Student: The target is an Imm40 family immunity protein from Weeksellaceae. What is its binding site like, and how does our 65-residue minibinder sit there?

Target sequence: MRNNLTYWELLQENGFPMSNINPGSNEFALPIIETLESLKLLDKEKKAILGGDVLVENNGTLIYIYQLLGDEYIYLNWYCDRLKNETYEIYLKRSLSKARKEIENLLKIENQHNKKVYIVLVTEG

Starting binder: LDNDSKEEKIEHLLSIFRKELKLAGGGPIPDKTVDFWVRLLVEAAGDDMTEEEAREIIEEMIEEN

The predicted pose of the binder on its target:
């Protein structure tokens, strides 16, 4: 990863544009490994992670995992809201830690279903 | 996921939906999407919530956002 790469530049260079699925979206989806690598950039940029959405490859594009595998897979999407008495520094670290745990679990899902998984992170900023 | 209580599943679903509404930016929500979230909420709540009650919650969240 380049020393001066920003999170936004990583998305532009490596991401699947979500406008292809959701017209008007400014979001990008990354494969699991790239999403894990992006956490270092988000930490450096002090951008907390409010949650994430899980997608899979299907017929040359992406669809939400629950659309392919069943409704119960909606619970792989996660959220992480700032607590009322939580400082931003504590929230940043907690949100990154939760994201890492959720993303690492998706490696198991990818192997279990033999489908490449993509993630859209919802970040502050 | 299967370990969550009924209340935890409801909270999880509503928190995900709230995030989706923020991402939608106040744009119209398709009827099929509303029906999907209503169904998920009813499934999580079981006997504690009717379809009409779930729809009311979902539509109210859409209007508030």
């Amino acid at each position: 990863m380049r020393n001066n790469l920003t999170y936004w530049e990583l998305l532009q260079e490596n991401g699947f544009p979500m406008s292809n699925i959701n017209p008007g979206s400014n979001e990008f989806a990354l494969p699991i490994i790239e999403t894990l690598e992006s956490l270092k950039l988000l930490d450096k940029e002090k951008k907390a992670i409010l949650g994430g959405d899980v997608l899979v490859e299907n017929n040359g594009t992406l669809i939400y995992i629950y659309q392919l595998l069943g409704d119960e897979y909606i619970y792989l999407n996660w959220y992480c809201d700032r607590l009322k008495n939580e400082t931003y520094e504590i929230y940043l670290k907690r949100s990154l830690s939760k994201a890492r745990k959720e993303i690492e679990n998706l490696l198991k899902i990818e192997n279990q279903h033999n489908k490449k998984v993509y993630i859209v992170l919802v970040t502050e900023g | 996921l299967d370990n969550d209580s009924k209340e935890e599943k409801i909270e999880h679903l509503l928190s995900i939906f709230r995030k989706e509404l923020k991402l939608a930016g106040g744009g119209p929500i398709p009827d099929k999407t509303v029906d999907f979230w209503v169904r998920l909420l009813v499934e999580a709540a079981g006997d504690d919530m009717t379809e009409e009650e779930a729809r009311e919650i979902i539509e109210e969240m859409i209007e508030e956002n």

Tutor: The target offers a helical region with Y66, D71, I74 and Y75, strands carrying L50 to D53 and V122, and loops with E27 and N77 to Y79. The binder meets it with helices 1 and 2. Every structure and change in binding here is computed, and none is measured. Each design is compared with the incumbent, the best so far.

Student: Binder K9 and L13, in helix 1, both touch target Y75, and L13 also meets target I74. What does K9→V/L13→E do?

Tutor: It ranks worse than the start and yields no reliable pose. A carboxylate beside hydrophobic side chains may be costly, but the two mutations cannot be separated.

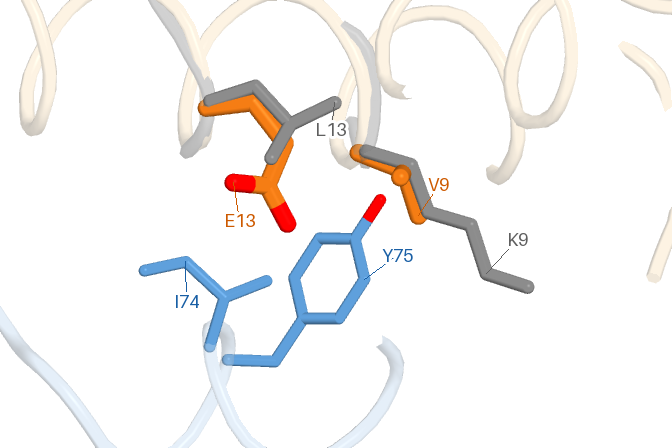
K9→V/L13→E overlaid on the earlier pose near target I74 and Y75, with old side chains gray, new ones orange and target residues blue. In every panel, a dashed line is a polar contact in that particular model; a bond that most other predictions lack is treated as absent in the text.

Student: What about D2→K, at a binder loop position with no steady target contact?

Tutor: That design is predicted to bind worse. Its placement is uncertain, and the contacts do not explain the loss.

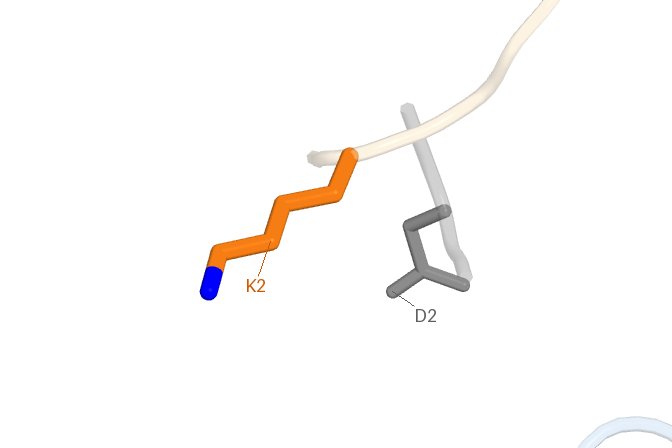
D2→K overlaid on the earlier pose, with no target residue near enough to draw.

Student: Binder H12, in helix 1, rests against target Y75 and Y79 and hydrogen bonds to the backbone of target N77. How does H12→F fare?

Tutor: It ranks worse, with no dependable pose. Phenylalanine keeps a ring but cannot make that hydrogen bond, which may be the cost.

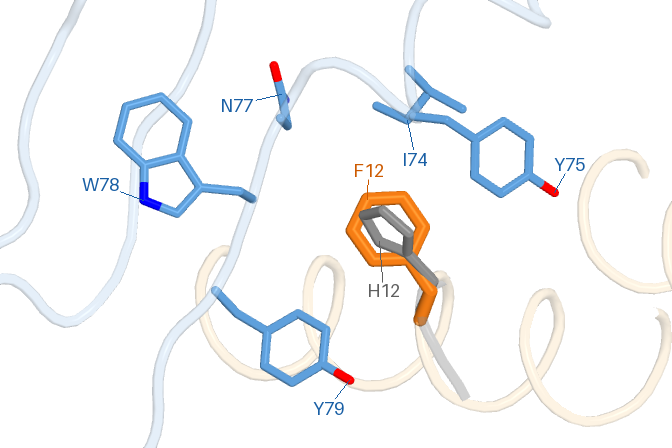
H12→F overlaid on the earlier pose, with target I74, Y75, N77, W78 and Y79.

Student: And H12→M, putting a flexible chain beside the same tyrosines?

Tutor: Again the design is predicted to bind worse, and its pose is unresolved. Both replacements lack histidine's ring nitrogens, suggesting that hydrophobic packing alone is insufficient here.

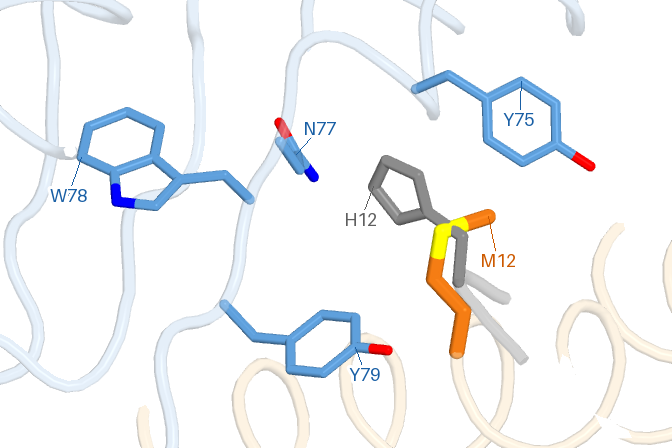
H12→M beside target Y75, N77, W78 and Y79.

Student: In helix 2, binder W37 leans on target I74. What happens with W37→Y?

Tutor: The mutation is predicted to stabilize the complex, so this design becomes the incumbent. The tyrosine only grazes target I74. A smaller ring might let the helices settle more comfortably, though the contacts give no clear reason.

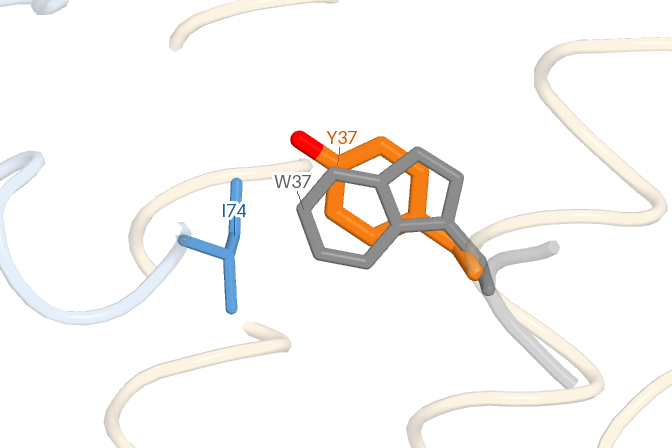
W37→Y beside target I74.

Student: Binder E20, in helix 1, lies near the like charge of target D53, while L40, in helix 2, contacts target D71 and I74. What of E20→D/L40→P?

Tutor: It ranks far worse, and no trustworthy pose emerges. Proline lacks the backbone hydrogen a helix needs, making it the likelier cause, but the aspartate may contribute.

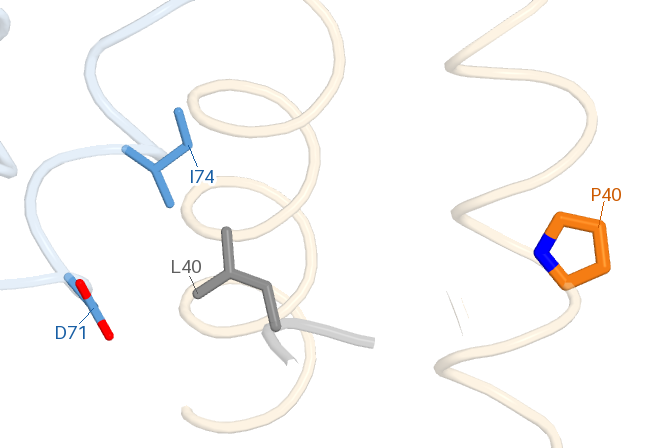
L40→P overlaid on the earlier pose, with target D71 and I74.

Student: In the incumbent, I16 of helix 1 touches target N77. How about I16→Y?

Tutor: That is predicted to destabilize the complex greatly. There is no firm pose to inspect, but the large ring may not fit in the middle of the interface.

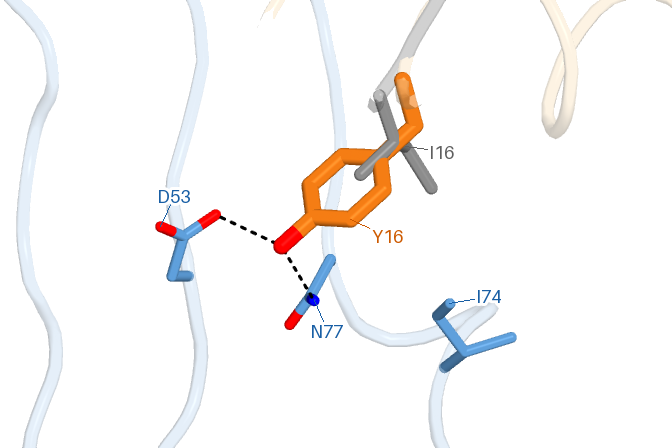
I16→Y with target D53, I74 and N77.

Student: What does K9→Q do alone, where the binder's lysine lies against target Y75?

Tutor: The design ranks worse. Glutamine still touches that tyrosine, but binder L13 loses target I74, so the mutation may disturb neighboring packing.

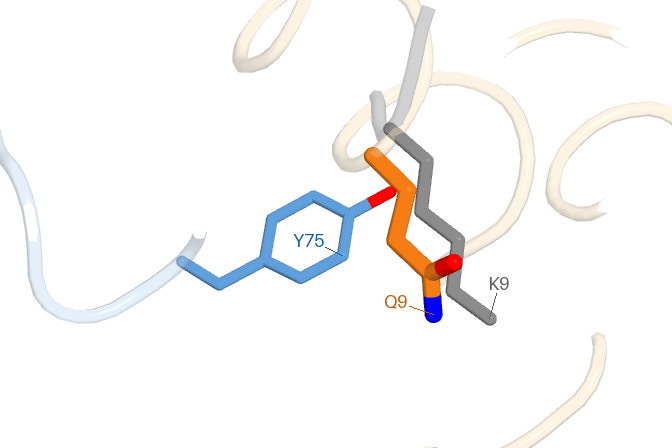
K9→Q beside target Y75.

Student: Binder S15, in helix 1, contacts target Y79, and F36, in helix 2, contacts target Y66. What comes of S15→W/F36→I?

Tutor: It is predicted to bind worse. The tryptophan reaches target G51, W78 and Y79, and the isoleucine meets target Y66 and D71. The pose shifts: binder K19 gains a salt bridge to target E27, while binder L23 loses target E27 and V122. The added bulk may displace the binder, so new contacts need not mean a better fit.

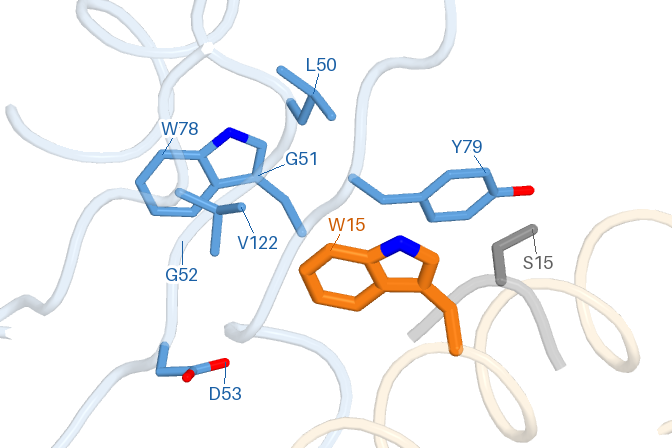
S15→W with target L50 to D53, W78, Y79 and V122.

Student: The incumbent's L23, in helix 1, sits against target E27 and V122. What about L23→R?

Tutor: This design ranks far better and takes over as incumbent, keeping Y37. Arginine forms salt bridges with target E27 and D53, and binder I16 gains contact with target W78 and Y79. A long, positive side chain probably suits this acidic patch much better than leucine does.

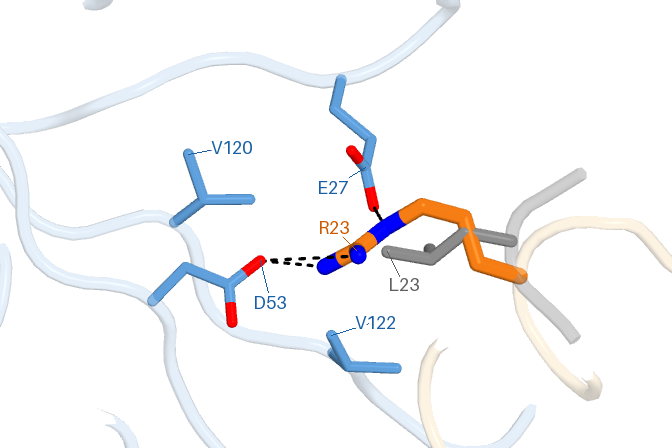
L23→R with target E27, D53, V120 and V122.

Student: And S5→T, in the binder loop, where serine has no lasting contact with the target?

Tutor: The ranking is about the same, so S5 stays. Threonine makes no steady contact either, which fits a neutral result.

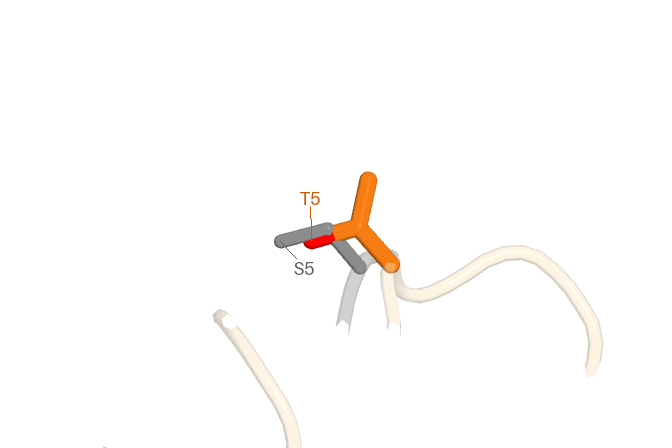
S5→T, with no target residue close enough to show.

Student: Binder L1, in the loop, has no regular partner. K19, in helix 1, touches target G51 and V122, hydrogen bonds to the backbone of target G52 and W78, and forms a salt bridge with target D53. How does L1→A/K19→Q compare?

Tutor: The pair is predicted to destabilize the complex. Alanine stays unengaged, while glutamine turns to the backbone of target L50 and touches target Y79. Binder I16 also loses target W78. Losing the lysine's charge and hydrogen bonds is the likely cause, although that mutation is not isolated.

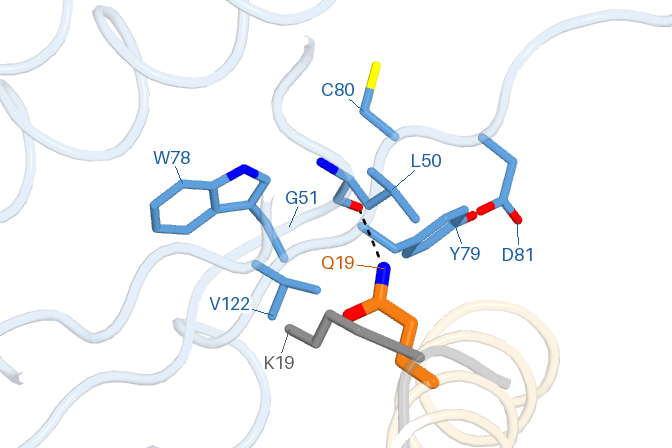
K19→Q with target residues including L50, G51, W78, Y79 and V122.

Student: What if K9→F places a ring where the binder's lysine meets target Y75?

Tutor: It ranks far worse, without a credible pose. Since glutamine also falls short, lysine's flexible reach, its charge or both may matter beside this tyrosine.

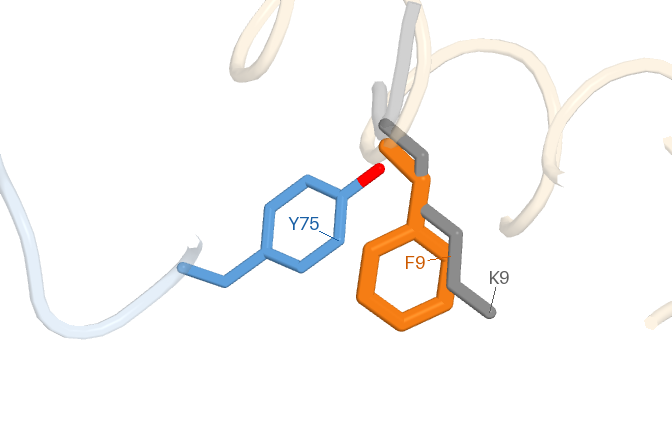
K9→F beside target Y75.

Student: Binder I16 now contacts target I74, N77, W78 and Y79. What does I16→V do?

Tutor: The design is predicted to bind far worse. Valine, just one carbon smaller, retains only target N77. Together with the tyrosine result, this suggests a space closely matched to isoleucine.

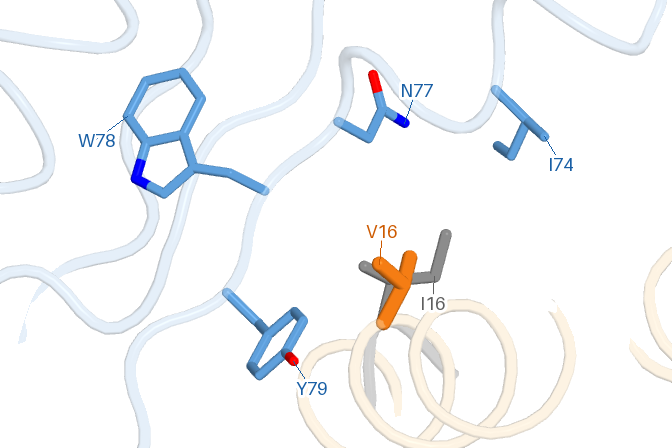
I16→V with target I74, N77, W78 and Y79.

Student: Neither binder D4, in the loop, nor K32, in helix 2, touches the target consistently. What about D4→L/K32→E?

Tutor: It ranks better, and both mutations join Y37 and R23 in the incumbent. Leucine settles against target Y75, while glutamate finds no steady partner. Extra hydrophobic cover on the tyrosine is a plausible reason, but neither mutation can take the credit alone.

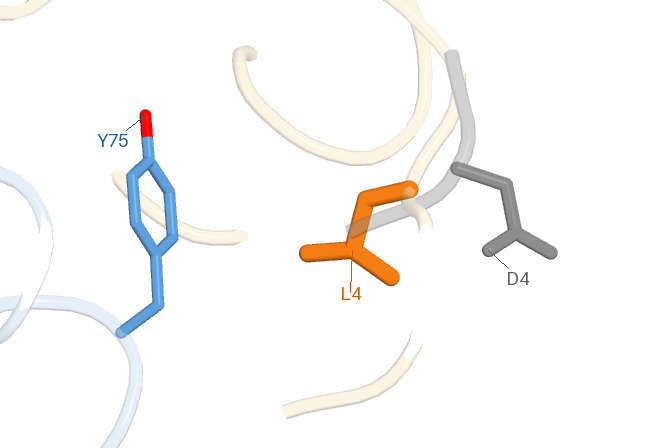
D4→L beside target Y75.

Student: Binder K9 still touches target Y75, and binder L13 touches target I74 and Y75. How does K9→L/L13→V fare?

Tutor: Together they are predicted to destabilize the complex severely. Both new residues reach target Y75, but valine misses target I74. Binder L4 also loses target Y75, and binder I16 loses target Y79. The shorter side chains may loosen packing along helix 1.

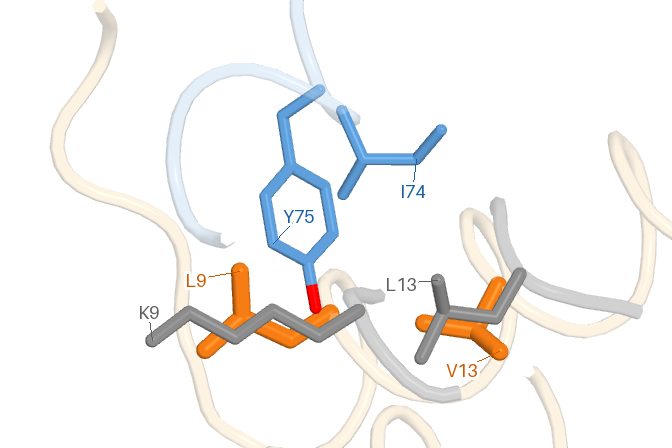
K9→L/L13→V with target I74 and Y75.

Student: With binder L4 on target Y75 and binder F36 on target Y66, what does L4→H/F36→Q give?

Tutor: A design that ranks far worse. Histidine makes no stable contact, while glutamine hydrogen bonds to target Y66. Binder E43 now presses on target D71, and binder H12 loses a hydrogen bond to the backbone of target Y75. The new polar bond apparently cannot repay the lost hydrophobic packing, though each mutation's share is unknown.

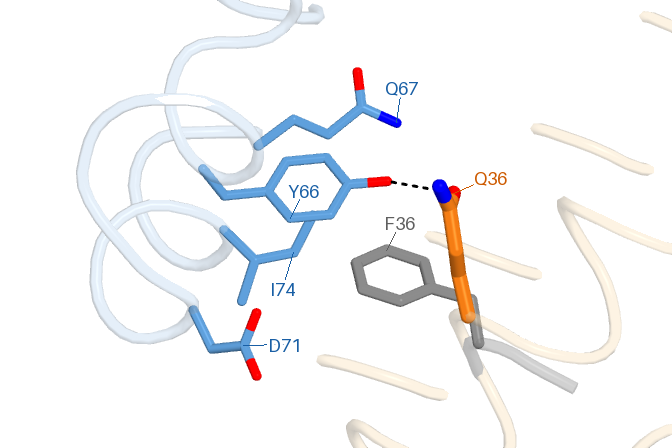
F36→Q with target Y66, Q67, D71 and I74.

Student: Which design ranks best overall?

Tutor: The one carrying D4→L/L23→R/K32→E/W37→Y. It is predicted to bind far better than the start, and its interface is modelled with confidence.

Final binder: LDNLSKEEKIEHLLSIFRKELKRAGGGPIPDETVDFYVRLLVEAAGDDMTEEEAREIIEEMIEEN

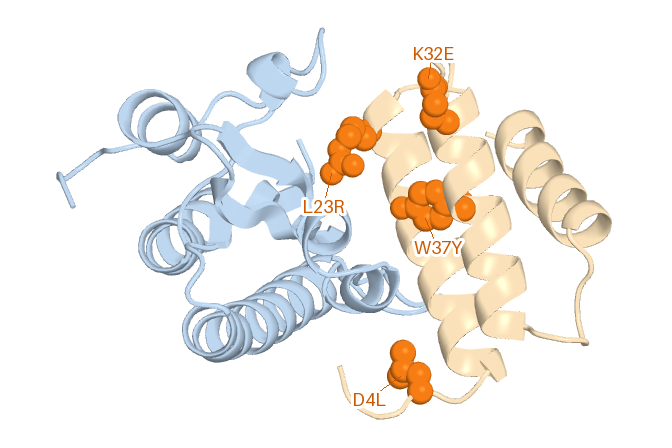
The whole final complex, with the target pale blue, the binder pale orange and side chains that differ from the start as orange spheres.

Student: So what does this target want from a binder?

Tutor: The predictions favor an interface carried mainly by helix 1. Positive K19 and R23 face target D53, with the arginine also reaching target E27. Binder I16 supplies a closely fitting hydrophobic center, and H12 combines ring packing with hydrogen bonds to the target backbone. Binder L4, K9 and L13 gather around target Y75.

On helix 2, the favored design keeps F36 against target Y66, L40 against target I74 and R39 paired with target D71, though none of these is tested alone. Tyrosine is preferred to tryptophan at binder position 37.

The predictions argue against resizing binder I16, making H12 nonpolar or replacing K9. Less directly, the paired mutations warn against neutralizing K19, shortening or charging L13, adding bulk at position 15, making positions 4 and 36 polar, or putting proline in helix 2.